The target was integration host factor from an Actinomycetes bacterium.

Target sequence: MESTVSDFEMVKSLRNARVAAVEKAQLGRLAEVLAVADDSLEAQVYVVKLLDVHPALGKVSGRRLLADLGVVPFTRVGQLTSAQRSGILAAVGESQ

Starting minibinder sequence: PSKLELVEMLIEKLRDENPAAAQGAENILTKMVMDGELSTERVAEIAADVYPEFDESARKRVVSILAN

Computed backbone of the complex, before any changes:
């Protein structure tokens, strides 16, 4: 593999970005995660992982919210439309 | 086919010339990892046999799976 070391470092970087994004979502700072640039590592995080941990989604599944907003399975933060971002933030009480 | 054979077939499909087929294989492997049915270490072990033949697109799919 020409870039095996580079690929391994990318895996580490993506895992670190996911951990940071999940921690923000747990703290009710999902708006910060959804505002990241599309080419950032945090934009690669699956949206469902953020909603799984958000405190505002107690008995309501984040997966039901995503389906209601037309967000398909395996959607990453960077793939959300502006309407979907706004709908998610409104639902969790983080309207900008 | 056995679970091991299925995983081997899905990893091979990551280099499929049809992007929809490659994406489908990536999604299935990712779900298996997320559900705890497949470890990222196991993916890396199986992928190692074919990784030298993978193009950049297929390598990126492996990186994405391993990052979960």

All structures and binding effects described here were predicted by computation, and none was measured.

The first variant, E26V, changed a glutamate in binder helix 2 that formed a salt bridge with target R76. Computed binding fell sharply, and no bound arrangement could be modelled reliably. Valine is short and uncharged, so loss of the ion pair was the likely cause. The starting design remained the parent, the best design so far and the basis for the next variant.

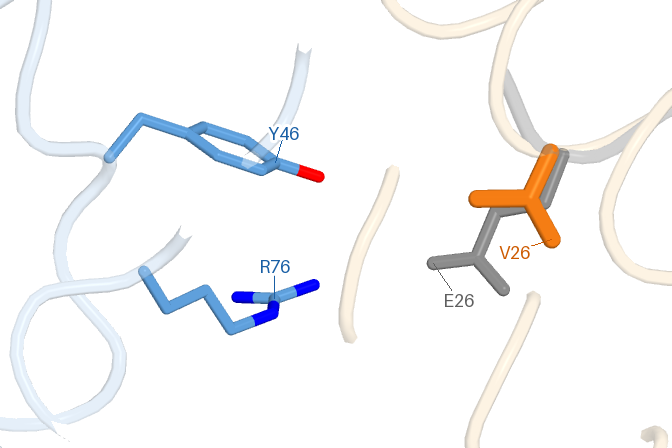
E26V overlaid on the parent's pose near target Y46 and R76, with the old side chain gray, the new one orange and target residues blue. Only one of the repeated predictions is pictured each time, with dashes for its possible hydrogen bonds; the text goes by what most predictions agree on, which may be fewer bonds.

In binder helix 4, S64W replaced a serine that hydrogen-bonded to target R76. Computed binding went down. The tryptophan lay against target L14, Q44 and R76, but this extra surface apparently did not make up for losing a small, well-placed hydroxyl.

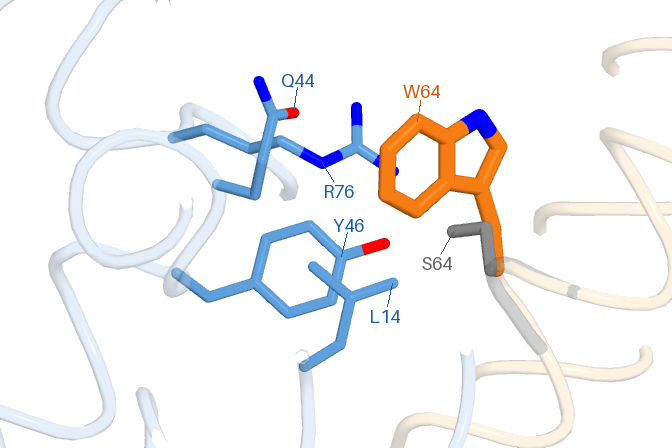
S64W with target L14, Q44, Y46 and R76.

L66Y altered a helix 4 leucine that rested on target V11 and hydrogen-bonded through its backbone to target R15. The result was a large drop in computed binding, with no dependable model of the complex. The larger ring may not have fitted against V11 without displacing that backbone.

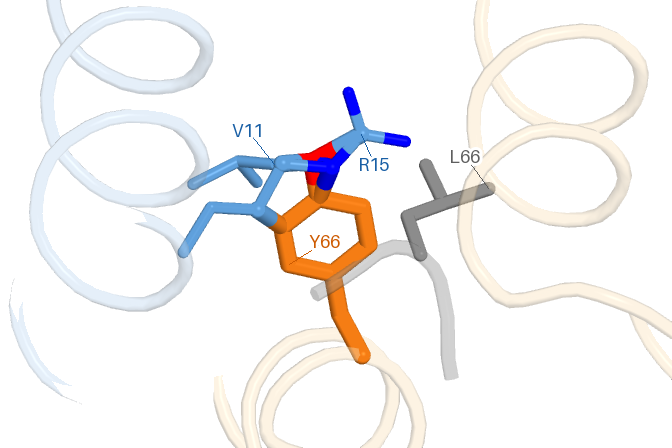
L66Y with target V11 and R15.

The neighbouring change, A67Y, replaced an alanine that touched target L14 and made a backbone hydrogen bond to target R18. Computed binding went down steeply, and the binder's placement became uncertain. The helix probably approached the target too closely here to admit a tyrosine.

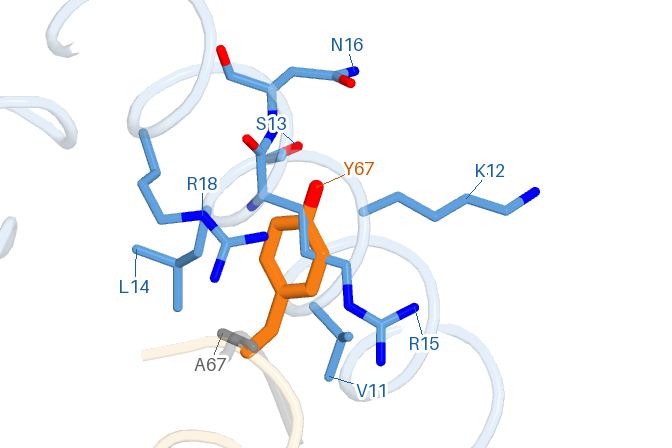
A67Y overlaid on the parent's pose, with target residues including V11, L14, R15 and R18.

M34Q/Y51Q/L66V involved three binder helices. In the parent, M34 lay against target Y46 and K49, Y51 hydrogen-bonded to target D7, and L66 contacted target V11 and R15. Computed binding was far lower, and no reliable complex emerged. Reduced hydrophobic contact was a plausible cause, although this variant could not apportion the loss among its changes.

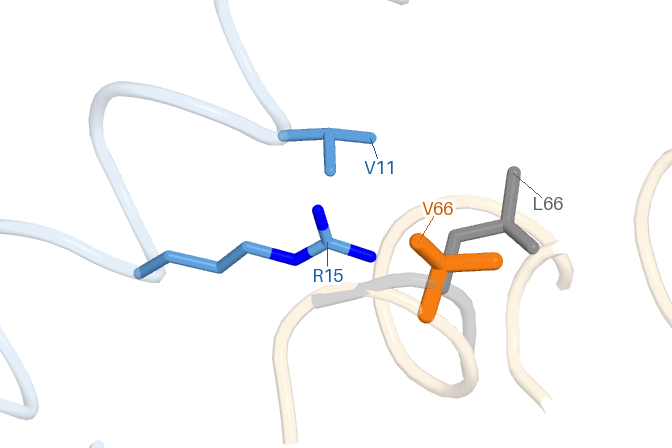
L66V from the combined variant, overlaid on the parent's pose with target V11 and R15.

M34Q was then made alone, at the helix 2 methionine that met target Y46 and K49. Computed binding dropped heavily, leaving the docking unresolved. This change was therefore damaging by itself, perhaps because a polar amide was a poor partner for the tyrosine ring and the aliphatic part of the lysine.

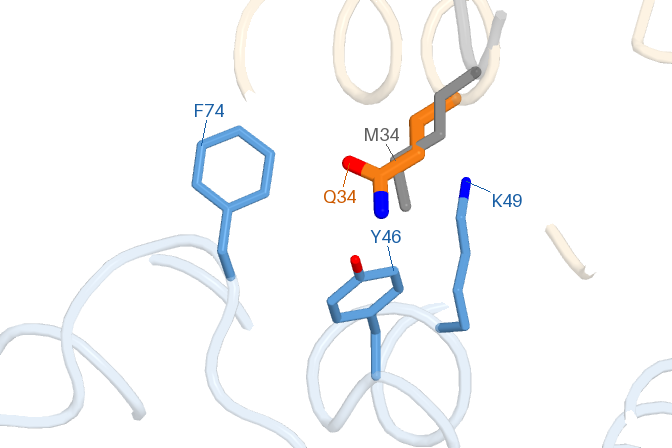
M34Q with target Y46, K49 and F74.

K31M replaced a helix 2 lysine that only grazed target F74. Computed binding was essentially unchanged, and the parent was kept. Methionine made equally marginal contact with F74, suggesting that added hydrophobicity offered little at this edge of the interface.

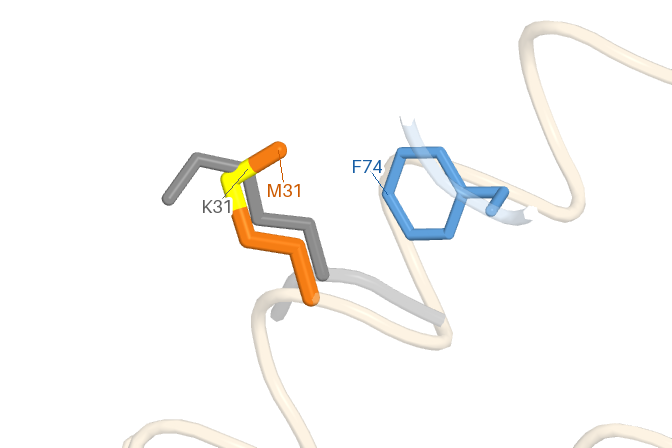
K31M with target F74.

A67D put an aspartate in place of the binder alanine that contacted target L14 and R18. A steep fall in computed binding followed, and the complex could not be modelled with confidence. Burying a charge against leucine is generally costly. Together with A67Y, this suggested a need for a small, nonpolar residue.

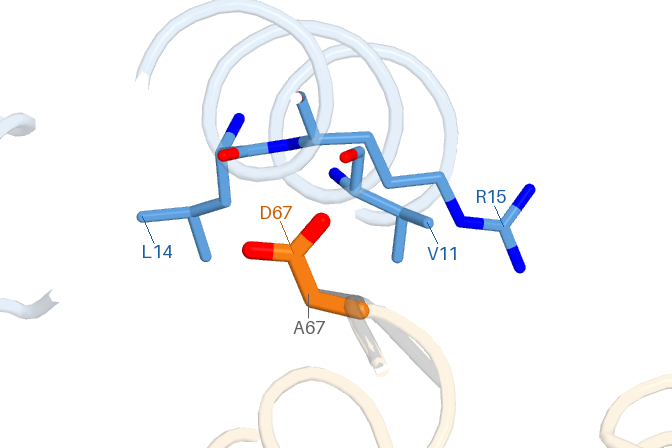
A67D overlaid on the parent's pose with target V11, L14 and R15.

N68Q lengthened the binder's C-terminal loop residue, whose backbone hydrogen-bonded to target R18. Computed binding went up. Glutamine kept that bond and also lay against target Y46, which its extra methylene probably brought within reach. This variant became the parent.

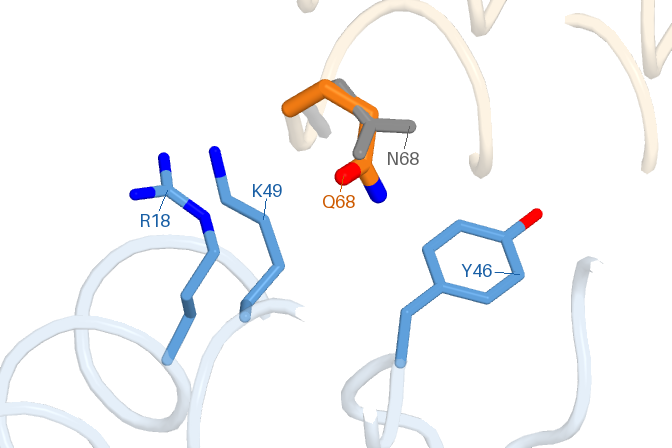
N68Q with target R18, Y46 and K49.

S64D introduced a negative charge at the binder serine that hydrogen-bonded to target R76. Computed binding declined. The aspartate formed a salt bridge with R76, but binder R59 lost its salt bridge to target D7 and instead hydrogen-bonded to target S3. The new ion pair may have shifted helix 4 at the expense of an existing one.

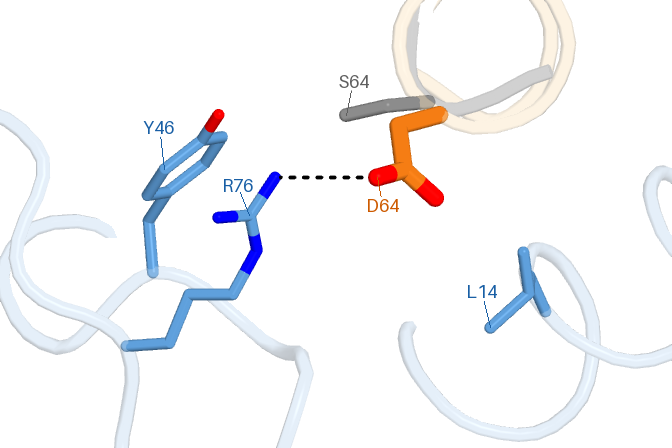
S64D with target L14, Y46 and R76.

E26I/S64E/Q68L changed both of the binder's polar partners for target R76, along with the glutamine that contacted target R18 and Y46. Computed binding went far down, and no trustworthy bound structure was obtained. Given the result for E26V, removing the salt bridge at position 26 may have sufficed, but the separate effects were unknown.

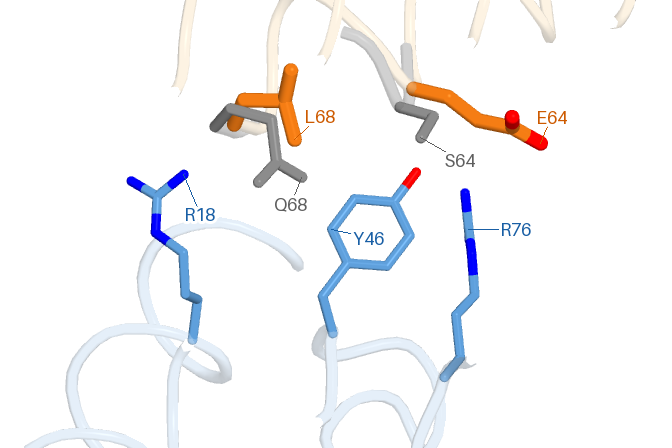
Q68L and S64E with target R18, Y46 and R76.

Q68V replaced only the terminal glutamine, which touched target Y46 and bonded through its backbone to target R18. This lowered computed binding. The backbone bond survived but the Y46 contact did not, consistent with valine, like the original asparagine, being too short to reach the ring.

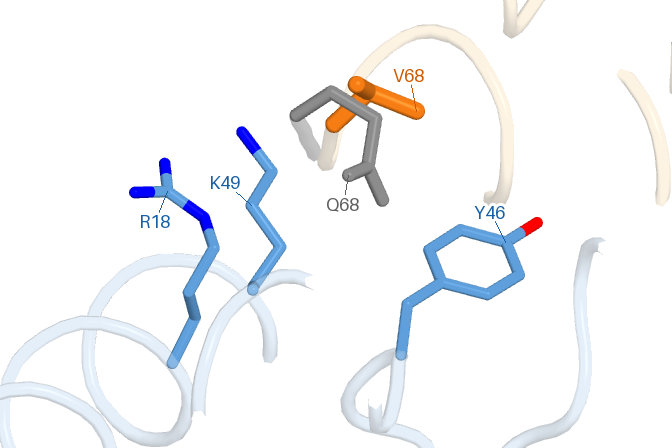
Q68V with target R18, Y46 and K49.

E26Q exchanged the glutamate paired with target R76 for an amide of similar size. Computed binding went down. Glutamine only brushed target Y46 and R76, and binder R59 traded its salt bridge with target D7 for a hydrogen bond to target S3. The charge thus appeared to matter, while the milder loss than with valine suggested that length or polarity also helped.

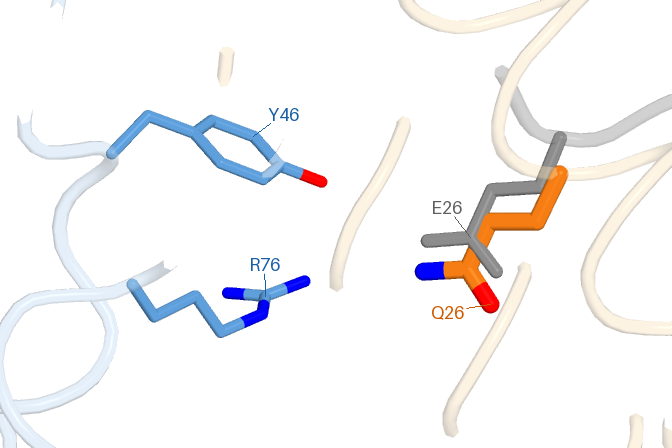
E26Q with target Y46 and R76.

In helix 2, T30Y replaced a threonine that sat against target Y46 and F74. Computed binding decreased greatly, and the binder could not be placed reliably. The space beside these two rings probably suited a compact side chain and could not accommodate another ring.

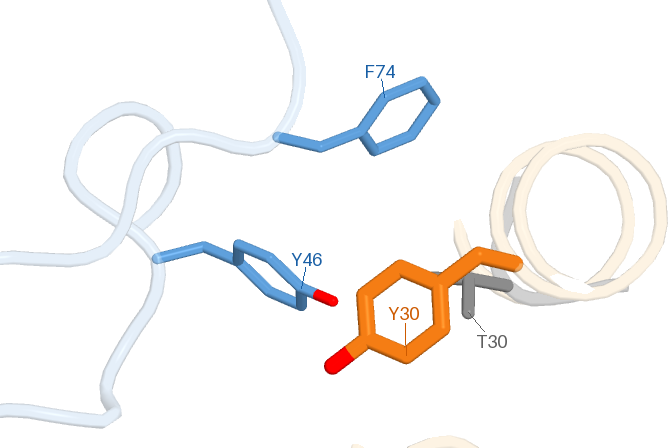
T30Y with target Y46 and F74.

One helical turn along, M34F substituted phenylalanine for the methionine lying against target Y46 and K49. Computed binding rose. The ring retained both contacts and added target F74, suggesting that this patch had room for a broad aromatic surface. M34F was carried forward with N68Q.

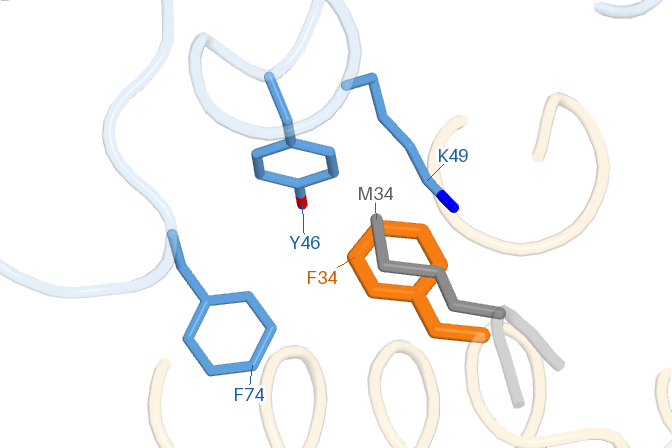
M34F with target Y46, K49 and F74.

I28A/F34W/R61H changed that phenylalanine, which touched target Y46, K49 and F74, and two binder residues without persistent target contacts, I28 in helix 2 and R61 in helix 4. Computed binding went up, and all three changes passed into the new parent. W34 kept the earlier contacts and reached target V48, binder E26 gained a hydrogen bond to target Y46, and A28 and H61 made no lasting contact with the target. The larger ring was a plausible contributor, but it was not tested alone, and indirect effects of the other changes remained possible.

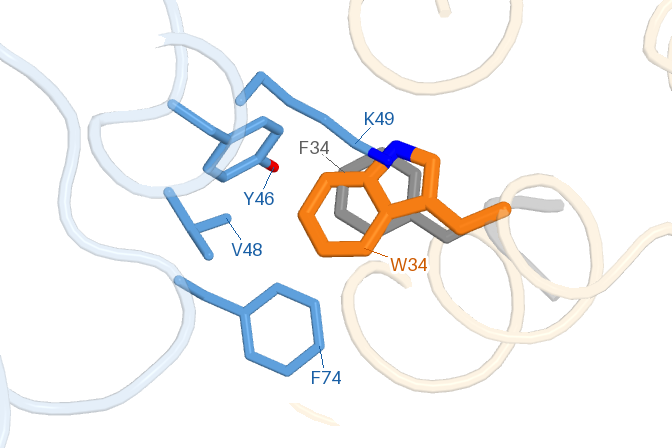
F34W with target Y46, V48, K49 and F74.

W34I placed a branched aliphatic residue where tryptophan had spanned target Y46, V48, K49 and F74. Computed binding fell far below that of the parent. Isoleucine contacted only Y46 and V48, and binder E26 lost its hydrogen bond to target Y46, although binder K31 now leaned on target F74. Hydrophobicity alone seemed insufficient at position 34, where reach and a broad face probably also mattered.

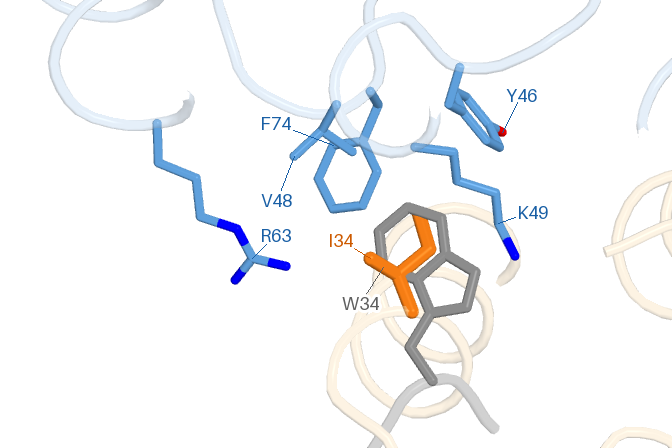
W34I with target Y46, V48, K49, R63 and F74.

The best design overall carried I28A/M34W/R61H/N68Q. Its computed binding was far above that of the starting design, and its interface was predicted with confidence.

Final sequence: PSKLELVEMLIEKLRDENPAAAQGAENALTKMVWDGELSTERVAEIAADVYPEFDESARKHVVSILAQ

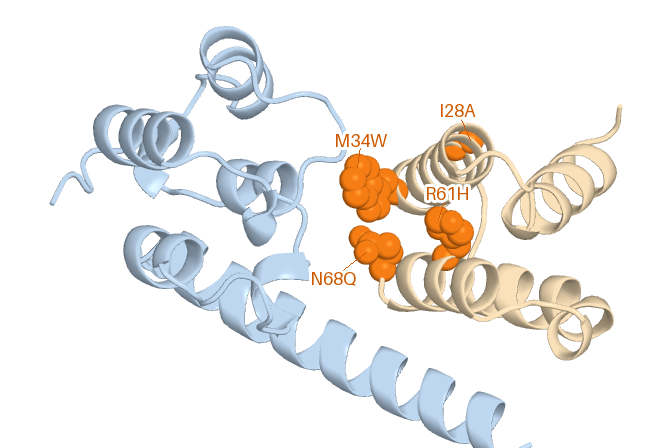
The final complex, with the target pale blue, the binder pale orange and side chains that differ from the start as orange spheres.

Against the target patch formed by Y46, V48, K49 and F74, the predictions favored a large aromatic residue at binder position 34, supported by compact T30 and by N27. Target R76 was best served by a glutamate at binder position 26 and a small hydrogen-bonding serine at 64. Along helix 4, nonpolar V63, L66 and A67 covered target M10, V11 and L14, while the binder backbone bonded to target R15 and R18, and a glutamine at 68 reached target Y46. Binder T40 bonded to target R15, and binder Y51 and R59 to target D7, though none of these three was tested individually. The predictions disfavored removing the charge at 26, placing bulky rings at 30, 64, 66 or 67, introducing aspartate at 64 or 67, shortening residue 68, and using a polar amide or a short branched side chain at 34.